# Designing a minibinder for a Fis family transcriptional regulator

The target is a Fis family transcriptional regulator from Betaproteobacteria.

Target sequence: MRKRGKRFTTRRDPSAFLRTLVGVKPLEQDQQTDLSIAYRMSFESLRTGHGKETDFHTIACSLNIALVLAERGYGAEWVEQVKAAQVGLVRRMERGQRTGRWGLDGEAMTAMSDALSLHDEQIALATQREIREAIAEVHRRVTIGEVFETENA

Starting binder: MDFFEELVEEFTEEDLKEFMKLLEEYLKLFEEYKKDLSNKELFNKLKEVIDKLWEIALKNNKYGRKGTPEGRSIVKQYFYLVRIQAFLFGPPEV

Predicted complex (target, then binder):
């Protein structure tokens, strides 16, 4: 029934990671950089008019993680601004689906840039445990259909 | 907990092997791109590999096979979570 799965292996010393299972330390600098470059590539594609649907979904997931971290105290005063960026993103995604033209307007671009700047700070400040828990919460929301699916606000 | 397992649960054996190969290629290209973020060729190659990974995931994943916008959105978010997991813990082994 289930494929014979294998455990994920880490590039880092697994015993060191396990010794910090409570995860009180921030991500390593190179992990922070890897995550940031991943969503910044998609934003750059959208900014330059070379975006694709996959770029919108990459940013959508990043904003979902940012929302959870903000709800949990990392930039809590920015929760509404993250939600506003999500609303703008979905409107542009819906336009892209309808027209085949995937792009941002200036207001959506600014809102997303600001939200991603918050997210850069969140992944630099949050502990490994907090980030793991936020990712798990996004995963939970995805599996039950509770991820950001914009209401028309 | 294991985003990779949940994404690939219903992949065919052949498509799982191809997905793993492309994921490893993605991570290798990503390391090269980090060395020169102005490299347009590497930028475009990374996007192409991401699209190939996405097409396999959408074709095989239980939510993606539905063909609905909602299912596509779910698979895209799972796919990004798998990429995060690979960055944090390295590529999965099959």
């Amino acid at each position: 029934m289930r494929k014979r799965g294998k455990r994920f292996t880490t590039r880092r010393d697994p015993s060191a990671f396990l010794r910090t299972l409570v995860g009180v330390k921030p991500l390593e600098q190179d992990q922070q950089t890897d995550l940031s470059i991943a969503y910044r590539m998609s934003f750059e594609s959208l900014r330059t008019g070379h975006g694709k649907e996959t770029d919108f979904h990459t940013i959508a997931c990043s904003l979902n993680i940012a929302l959870v971290l903000a709800e949990r105290g990392y930039g809590a005063e920015w929760v509404e601004q993250v939600k506003a960026a999500q609303v703008g993103l979905v409107r542009r995604m819906e336009r892209g689906q309808r027209t085949g033209r995937w792009g941002l307007d200036g207001e959506a671009m600014t809102a997303m840039s600001d939200a991603l700047s918050l997210h850069d700070e969140q992944i630099a400040l949050a502990t490994q445990r907090e980030i793991r828990e936020a990712i798990a919460e996004v995963h939970r929301r995805v599996t039950i259909g509770e991820v950001f699916e914009t209401e028309n606000a | 907990m294991d985003f990779f397992e949940e994404l690939v649960e219903e992949f065919t054996e052949e498509d799982l092997k191809e997905f793993m190969k492309l994921l490893e290629e993605y991570l290798k290209l990503f390391e090269e791109y980090k060395k020169d973020l102005s490299n347009k060729e590497l930028f475009n190659k990374l996007k192409e590999v991401i699209d190939k990974l996405w097409e396999i995931a959408l074709k095989n994943n239980k939510y993606g096979r539905k063909g609905t916008p909602e299912g596509r959105s779910i698979v895209k978010q799972y796919f990004y979570l798998v990429r995060i997991q690979a960055f944090l813990f390295g590529p999965p082994e099959v």

Every structure and binding outcome here is a computed prediction, with nothing measured.

1. Were the binder to carry Phe4 to Glu and Lys47 to Arg, how would it fare against the reference, the best design so far? Likely far worse, so the starting binder stays. Phe4 rests against target Phe8, while Lys47 hydrogen-bonds to target Ser45 and forms a salt bridge with target Asp55. The variant cannot be placed reliably on the target, and neither edit can be blamed alone.

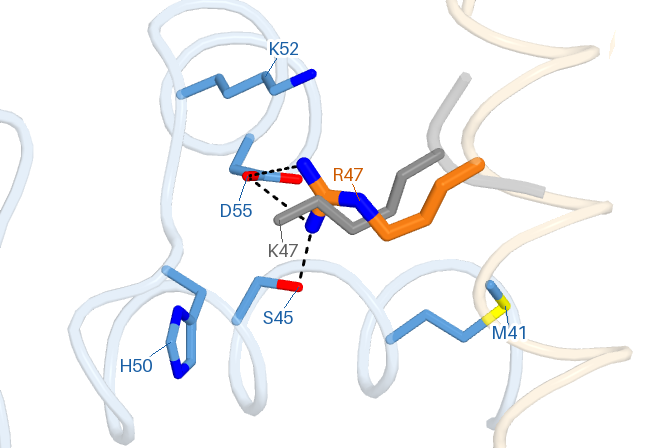
Lys47 to Arg, with the old side chain gray, the new one orange and target residues, including Ser45 and Asp55, blue. The close-ups each come from a single predicted structure, whose polar contacts are dashed; some don't hold up in repeat predictions, and the text doesn't count them.

2. Does Leu88 to Arg weaken or strengthen the association? It greatly weakens predicted binding. Leu88 lies against target Gln31 and makes a backbone hydrogen bond to it. The variant docks differently, with Arg88 bonding to the backbone of target Val142 and touching target Val147. A long, charged side chain probably suits the original site poorly.

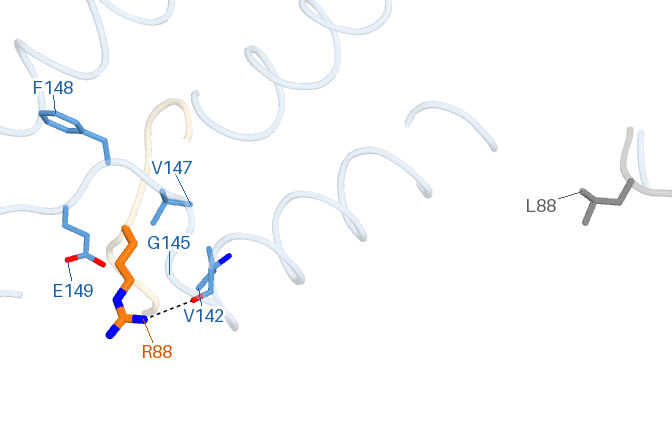
Leu88 to Arg near target Val142 and Val147, with the old binder laid onto the new pose.

3. Is the Val94 to Glu variant worse at binding than the reference? No, they are predicted to be comparable, and the edit is left behind. Neither side chain holds a lasting contact with the target from this position at the binder's tail, which may be why the added charge matters little.

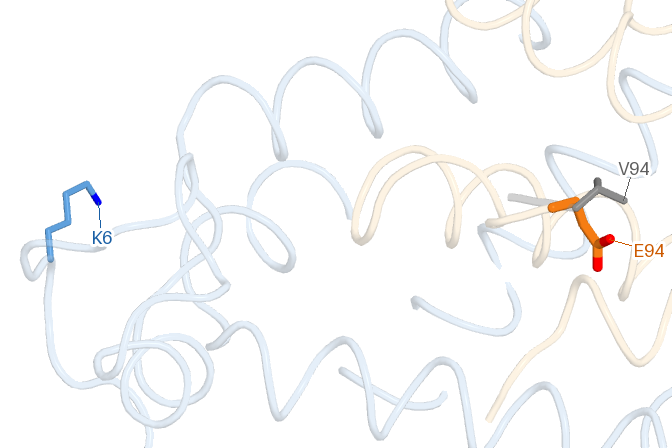
Val94 to Glu, shown with target Lys6.

4. Do Phe11 to Thr and Ile84 to Phe leave binding intact? No, they are predicted to impair it. Binder position 11, in a loop, has no stable target contact either way. Ile84 touches target Leu35, and Phe84 also reaches target Ile65 and Ile135, but binder Tyr78 loses its hydrogen bond to target His139. The ring may crowd the interface, or Thr11 may disturb the binder's fold.

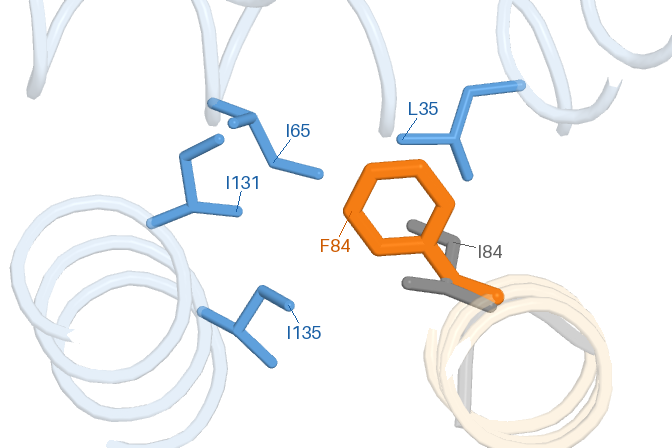
Ile84 to Phe among target Leu35, Ile65, Ile131 and Ile135.

5. Would you keep or drop a variant with Phe3 to Leu and Lys34 to Glu? Drop it; predicted binding suffers badly. Phe3 sits against target Ile135 and His139, and Lys34 pairs with target Asp34. No dependable binding arrangement emerges for the variant. Repulsion between binder Glu34 and that aspartate is a plausible cause, though the edits are not separated.

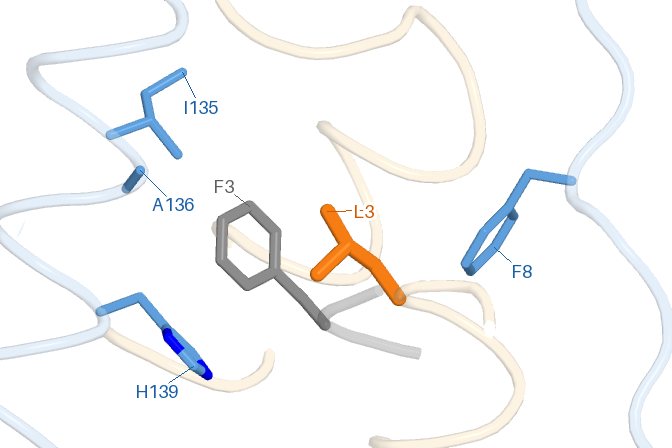
Phe3 to Leu near target Ile135 and His139, with the variant laid onto the earlier design's pose.

6. How would the binder fare with Phe30 to Arg? Likely worse than the reference. Phe30, on the second helix, lies against target Asp34 and Ile37. Arg30 keeps both contacts, adding a salt bridge to that aspartate and a hydrogen bond to its backbone, but the binder shifts position. These favorable-looking contacts do not explain the decline.

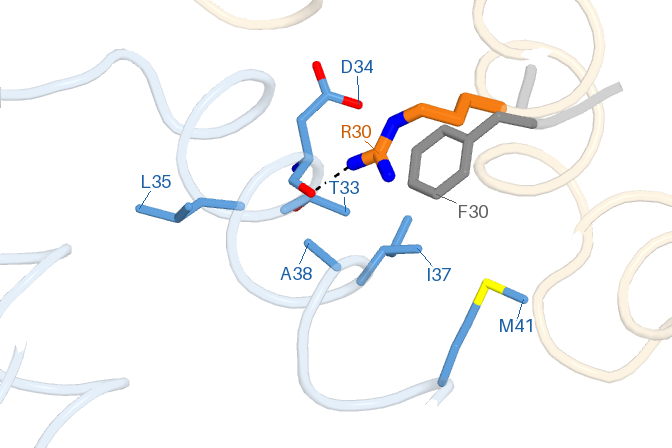
Phe30 to Arg beside target Asp34, Ile37 and Ala38.

7. Does Phe30 to His weaken or strengthen the association? It greatly strengthens predicted binding, and this variant becomes the reference. His30 still touches target Asp34 and Ile37, and now hydrogen-bonds to the aspartate. Nearby, binder Lys34 gains a salt bridge with target Asp30 and contact with target Thr33, while binder Leu37 meets target Ile37. In this design, a compact polar ring may suit a spot where acidic and hydrophobic surfaces meet.

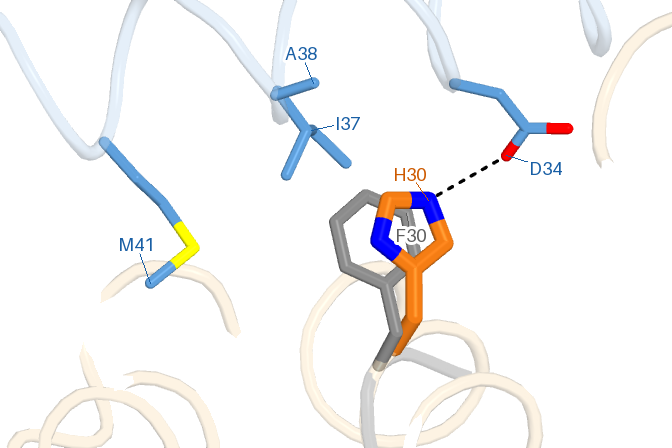
Phe30 to His beside target Asp34, Ile37, Ala38 and Met41.

8. Is a variant with His30 to Lys and Leu88 to Trp worse at binding than the reference? Yes, it is predicted to be worse. Lys30 forms a salt bridge with target Asp34 but gives up the ring's packing there and on target Ile37. Trp88 touches target Leu27, Gln31 and Leu35, as Leu88 does. The binder moves, losing hydrogen bonds to target Ser45, Asn64 and His139, and either edit could be responsible.

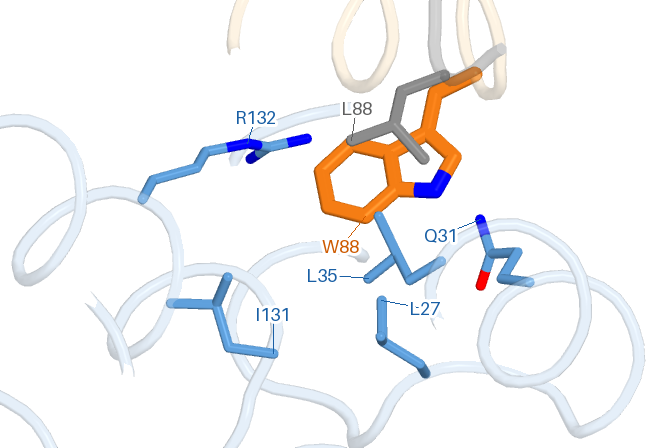
Leu88 to Trp near target Leu27, Gln31 and Leu35.

9. Do Lys34 to Arg and Phe87 to Leu leave binding intact? Yes, they are predicted to improve it, and both enter the reference. Arg34 keeps lysine's salt bridges with target Asp30 and Asp34 and now also lies against both. Leu87, on the fifth helix, retains contact with target Asp34 but not with target Leu35. Arginine's broad charged group may fit the acidic pair well, although the gain cannot be assigned to one edit.

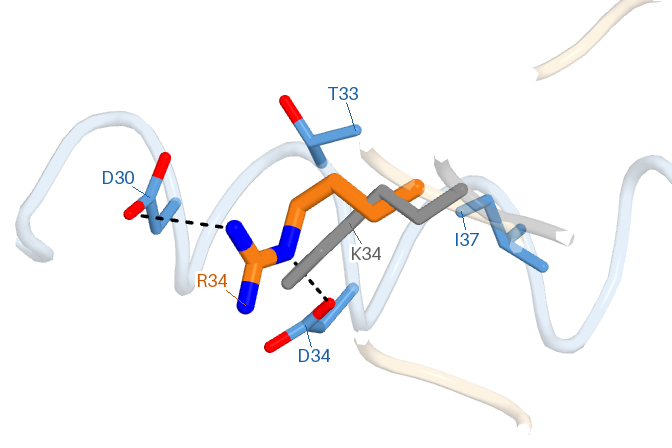
Lys34 to Arg with target Asp30, Thr33, Asp34 and Ile37.

10. Would you keep or drop Phe3 to Val together with Trp54 to Val? Keep them; predicted binding improves, making this the reference. Val3 holds on to target His139 but no longer reaches target Ile135, and Val54 only grazes target Thr54, where tryptophan makes firmer contact. Binder Glu6, His30 and Arg34 gain contacts with target His139, Ala38 and Ile37, respectively. Less bulk may let the helices settle better, but each edit's share is unknown.

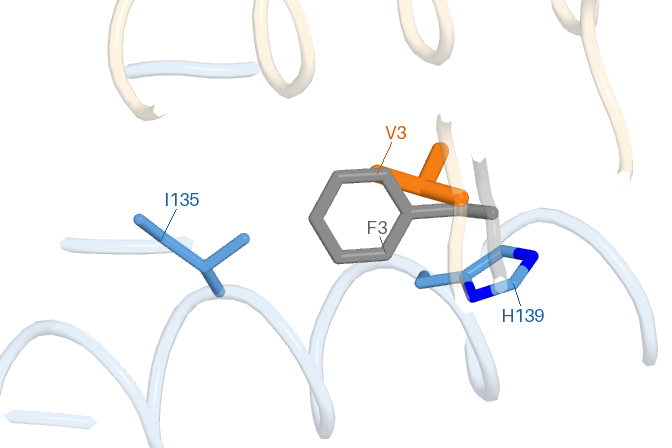
Phe3 to Val beside target Ile135 and His139.

11. Were the binder to carry Val3 to Ala, how would it fare? Likely on par with the reference, which keeps Val3. Alanine still touches target His139, though binder Glu6 stops leaning on that histidine. This first-helix position appears to need little bulk.

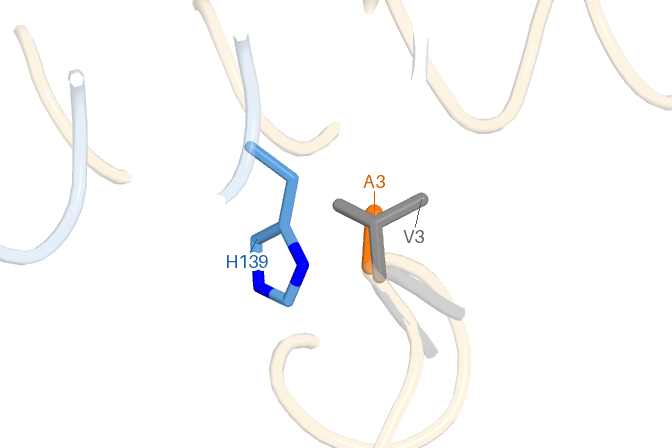
Val3 to Ala beside target His139.

12. Does Glu70 to Arg weaken or strengthen the association? It is predicted to do neither, so Glu70 stays. The edit removes a negative charge near target Glu149 and adds a hydrogen bond to the backbone of target Thr143. Binder Tyr63 and Ile74 lose contact with target Glu146, perhaps cancelling any benefit.

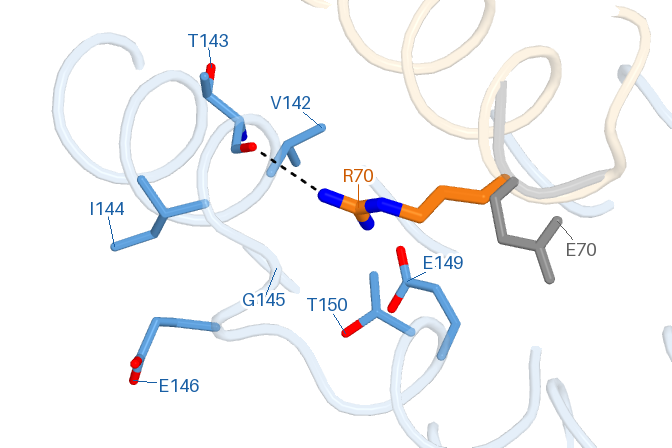
Glu70 to Arg near target Thr143, Glu146 and Glu149.

13. Is a variant with His30 to Phe and Tyr80 to Phe worse at binding? No, its predicted binding is comparable, and the reference stands. Phe80 touches target Ala38, Thr58, Cys61 and Ser62 just as tyrosine does. Phe30 keeps histidine's packing but lacks its hydrogen bond to the backbone of target Asp34. Binder Arg34 loses its salt bridge to target Asp30, while binder Arg83 gains a hydrogen bond to target Thr58. Histidine's earlier advantage may depend on the surrounding sequence, or Phe80 may offset its loss.

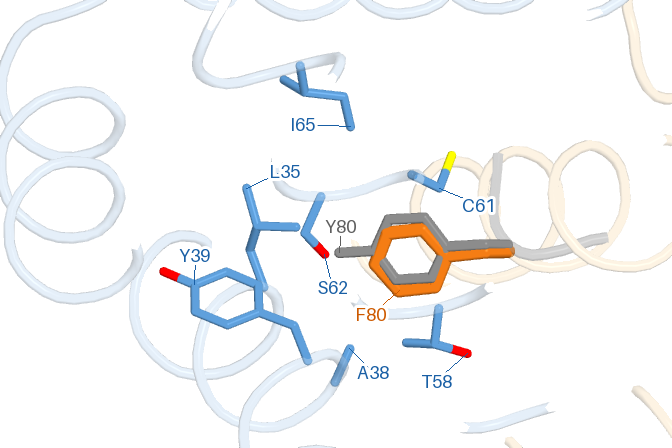
Tyr80 to Phe among target Ala38, Thr58, Cys61 and Ser62.

14. Do Asp51 to Glu and Leu87 to Tyr leave binding intact? Yes, predicted binding is essentially untouched, and neither is carried forward. Glu51 still meets target Lys52 but trades the salt bridge for a hydrogen bond to target Thr54. Tyr87 extends beyond target Asp34 to target Leu35 and Ala38, while binder His30 and Arg83 lose their contacts with that alanine. Gains and losses may balance.

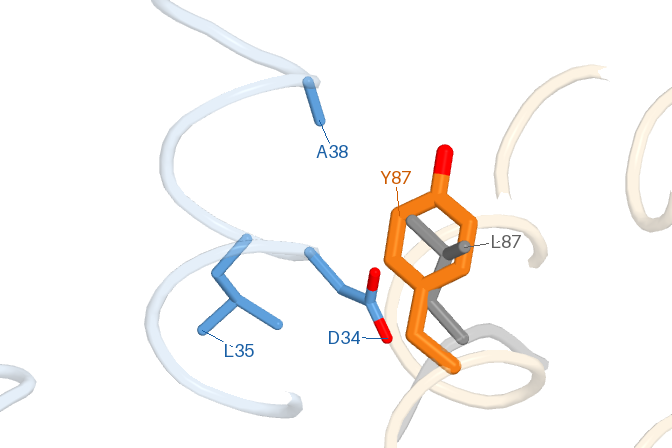
Leu87 to Tyr with target Asp34, Leu35 and Ala38.

15. Would you keep or drop His30 to Phe combined with Arg34 to Lys? Either way; predicted binding hardly shifts, so the reference remains. Phe30 touches target Asp34 and Ile37 without histidine's hydrogen bond, and Lys34 pairs with target Asp34 but not target Asp30. New hydrogen bonds from binder Tyr80 to target Ser62 and binder Arg83 to target Thr58 may compensate. His30 and Arg34 thus seem less critical in this background.

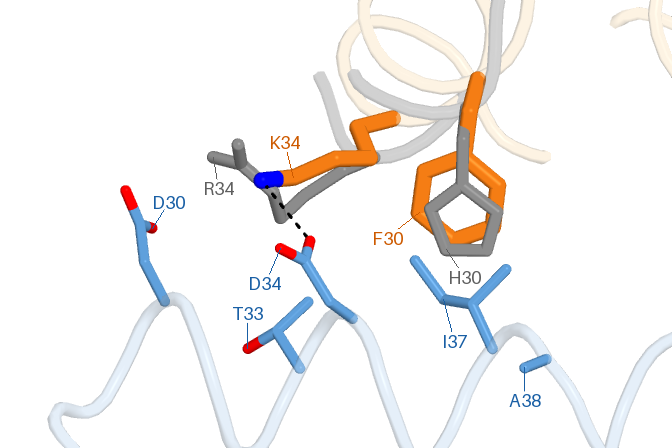
Arg34 to Lys and His30 to Phe near target Asp30, Asp34 and Ile37.

16. How would the binder fare with Arg72 to Val? Likely on par with the reference, which keeps Arg72. Arginine lies against target Glu53 and forms a salt bridge with it, whereas valine only brushes target Glu53 and His57. That charge pair appears to contribute little.

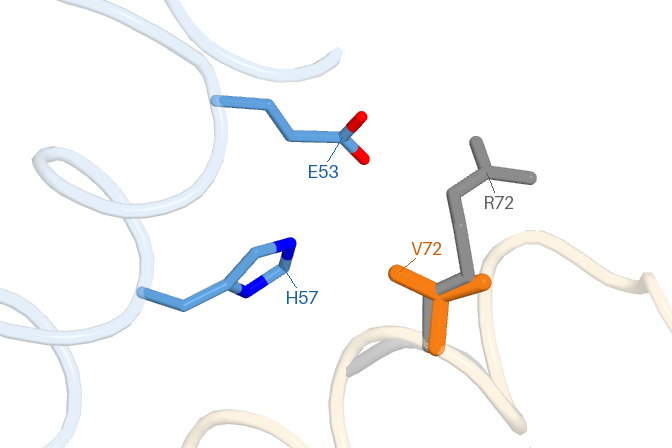
Arg72 to Val near target Glu53 and His57.

The best design is variant 10, predicted to bind far better than the starting binder. It carries Phe3 to Val, Phe30 to His, Lys34 to Arg, Trp54 to Val and Phe87 to Leu.

Final sequence: MDVFEELVEEFTEEDLKEFMKLLEEYLKLHEEYRKDLSNKELFNKLKEVIDKLVEIALKNNKYGRKGTPEGRSIVKQYFYLVRIQALLFGPPEV

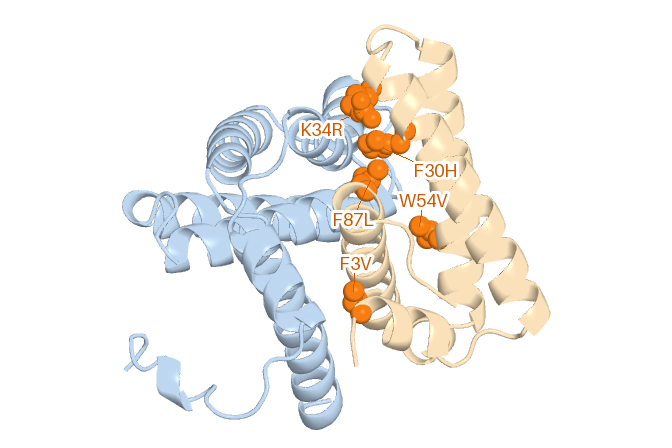
The final complex, target pale blue and binder pale orange, with side chains that differ from the start as orange spheres.

The predictions favor a second helix matched to target Asp30, Asp34 and Ile37, with a ring at binder position 30 and arginine or lysine at 34. Histidine at 30 gives the only gain traced to a single edit, although phenylalanine does comparably in later combinations.

On the fifth helix, the modelled interface rests on an aromatic ring at binder position 80, against target Thr58 and Cys61, and on aliphatic side chains at binder positions 81, 84 and 88, which together cover target Leu35, Ile65 and Ile135. Binder Tyr33, Phe43 and Leu46 surround target Met41, and binder Gln77 and Tyr78 add hydrogen bonds, though these residues, like Leu81, are never varied. Smaller hydrophobic side chains suffice at binder positions 3, 54 and 87, and the charge changes at 70, 72 and 94 matter little.

The predictions disfavor arginine at binder position 30 or 88. Glu4, Thr11, Lys30, Glu34, Arg47, Phe84, Trp88 and Leu3 are less certain liabilities in the binder, since each appears only in a losing pair. Extra contacts alone do not ensure better predicted binding, especially when the binder shifts on the target.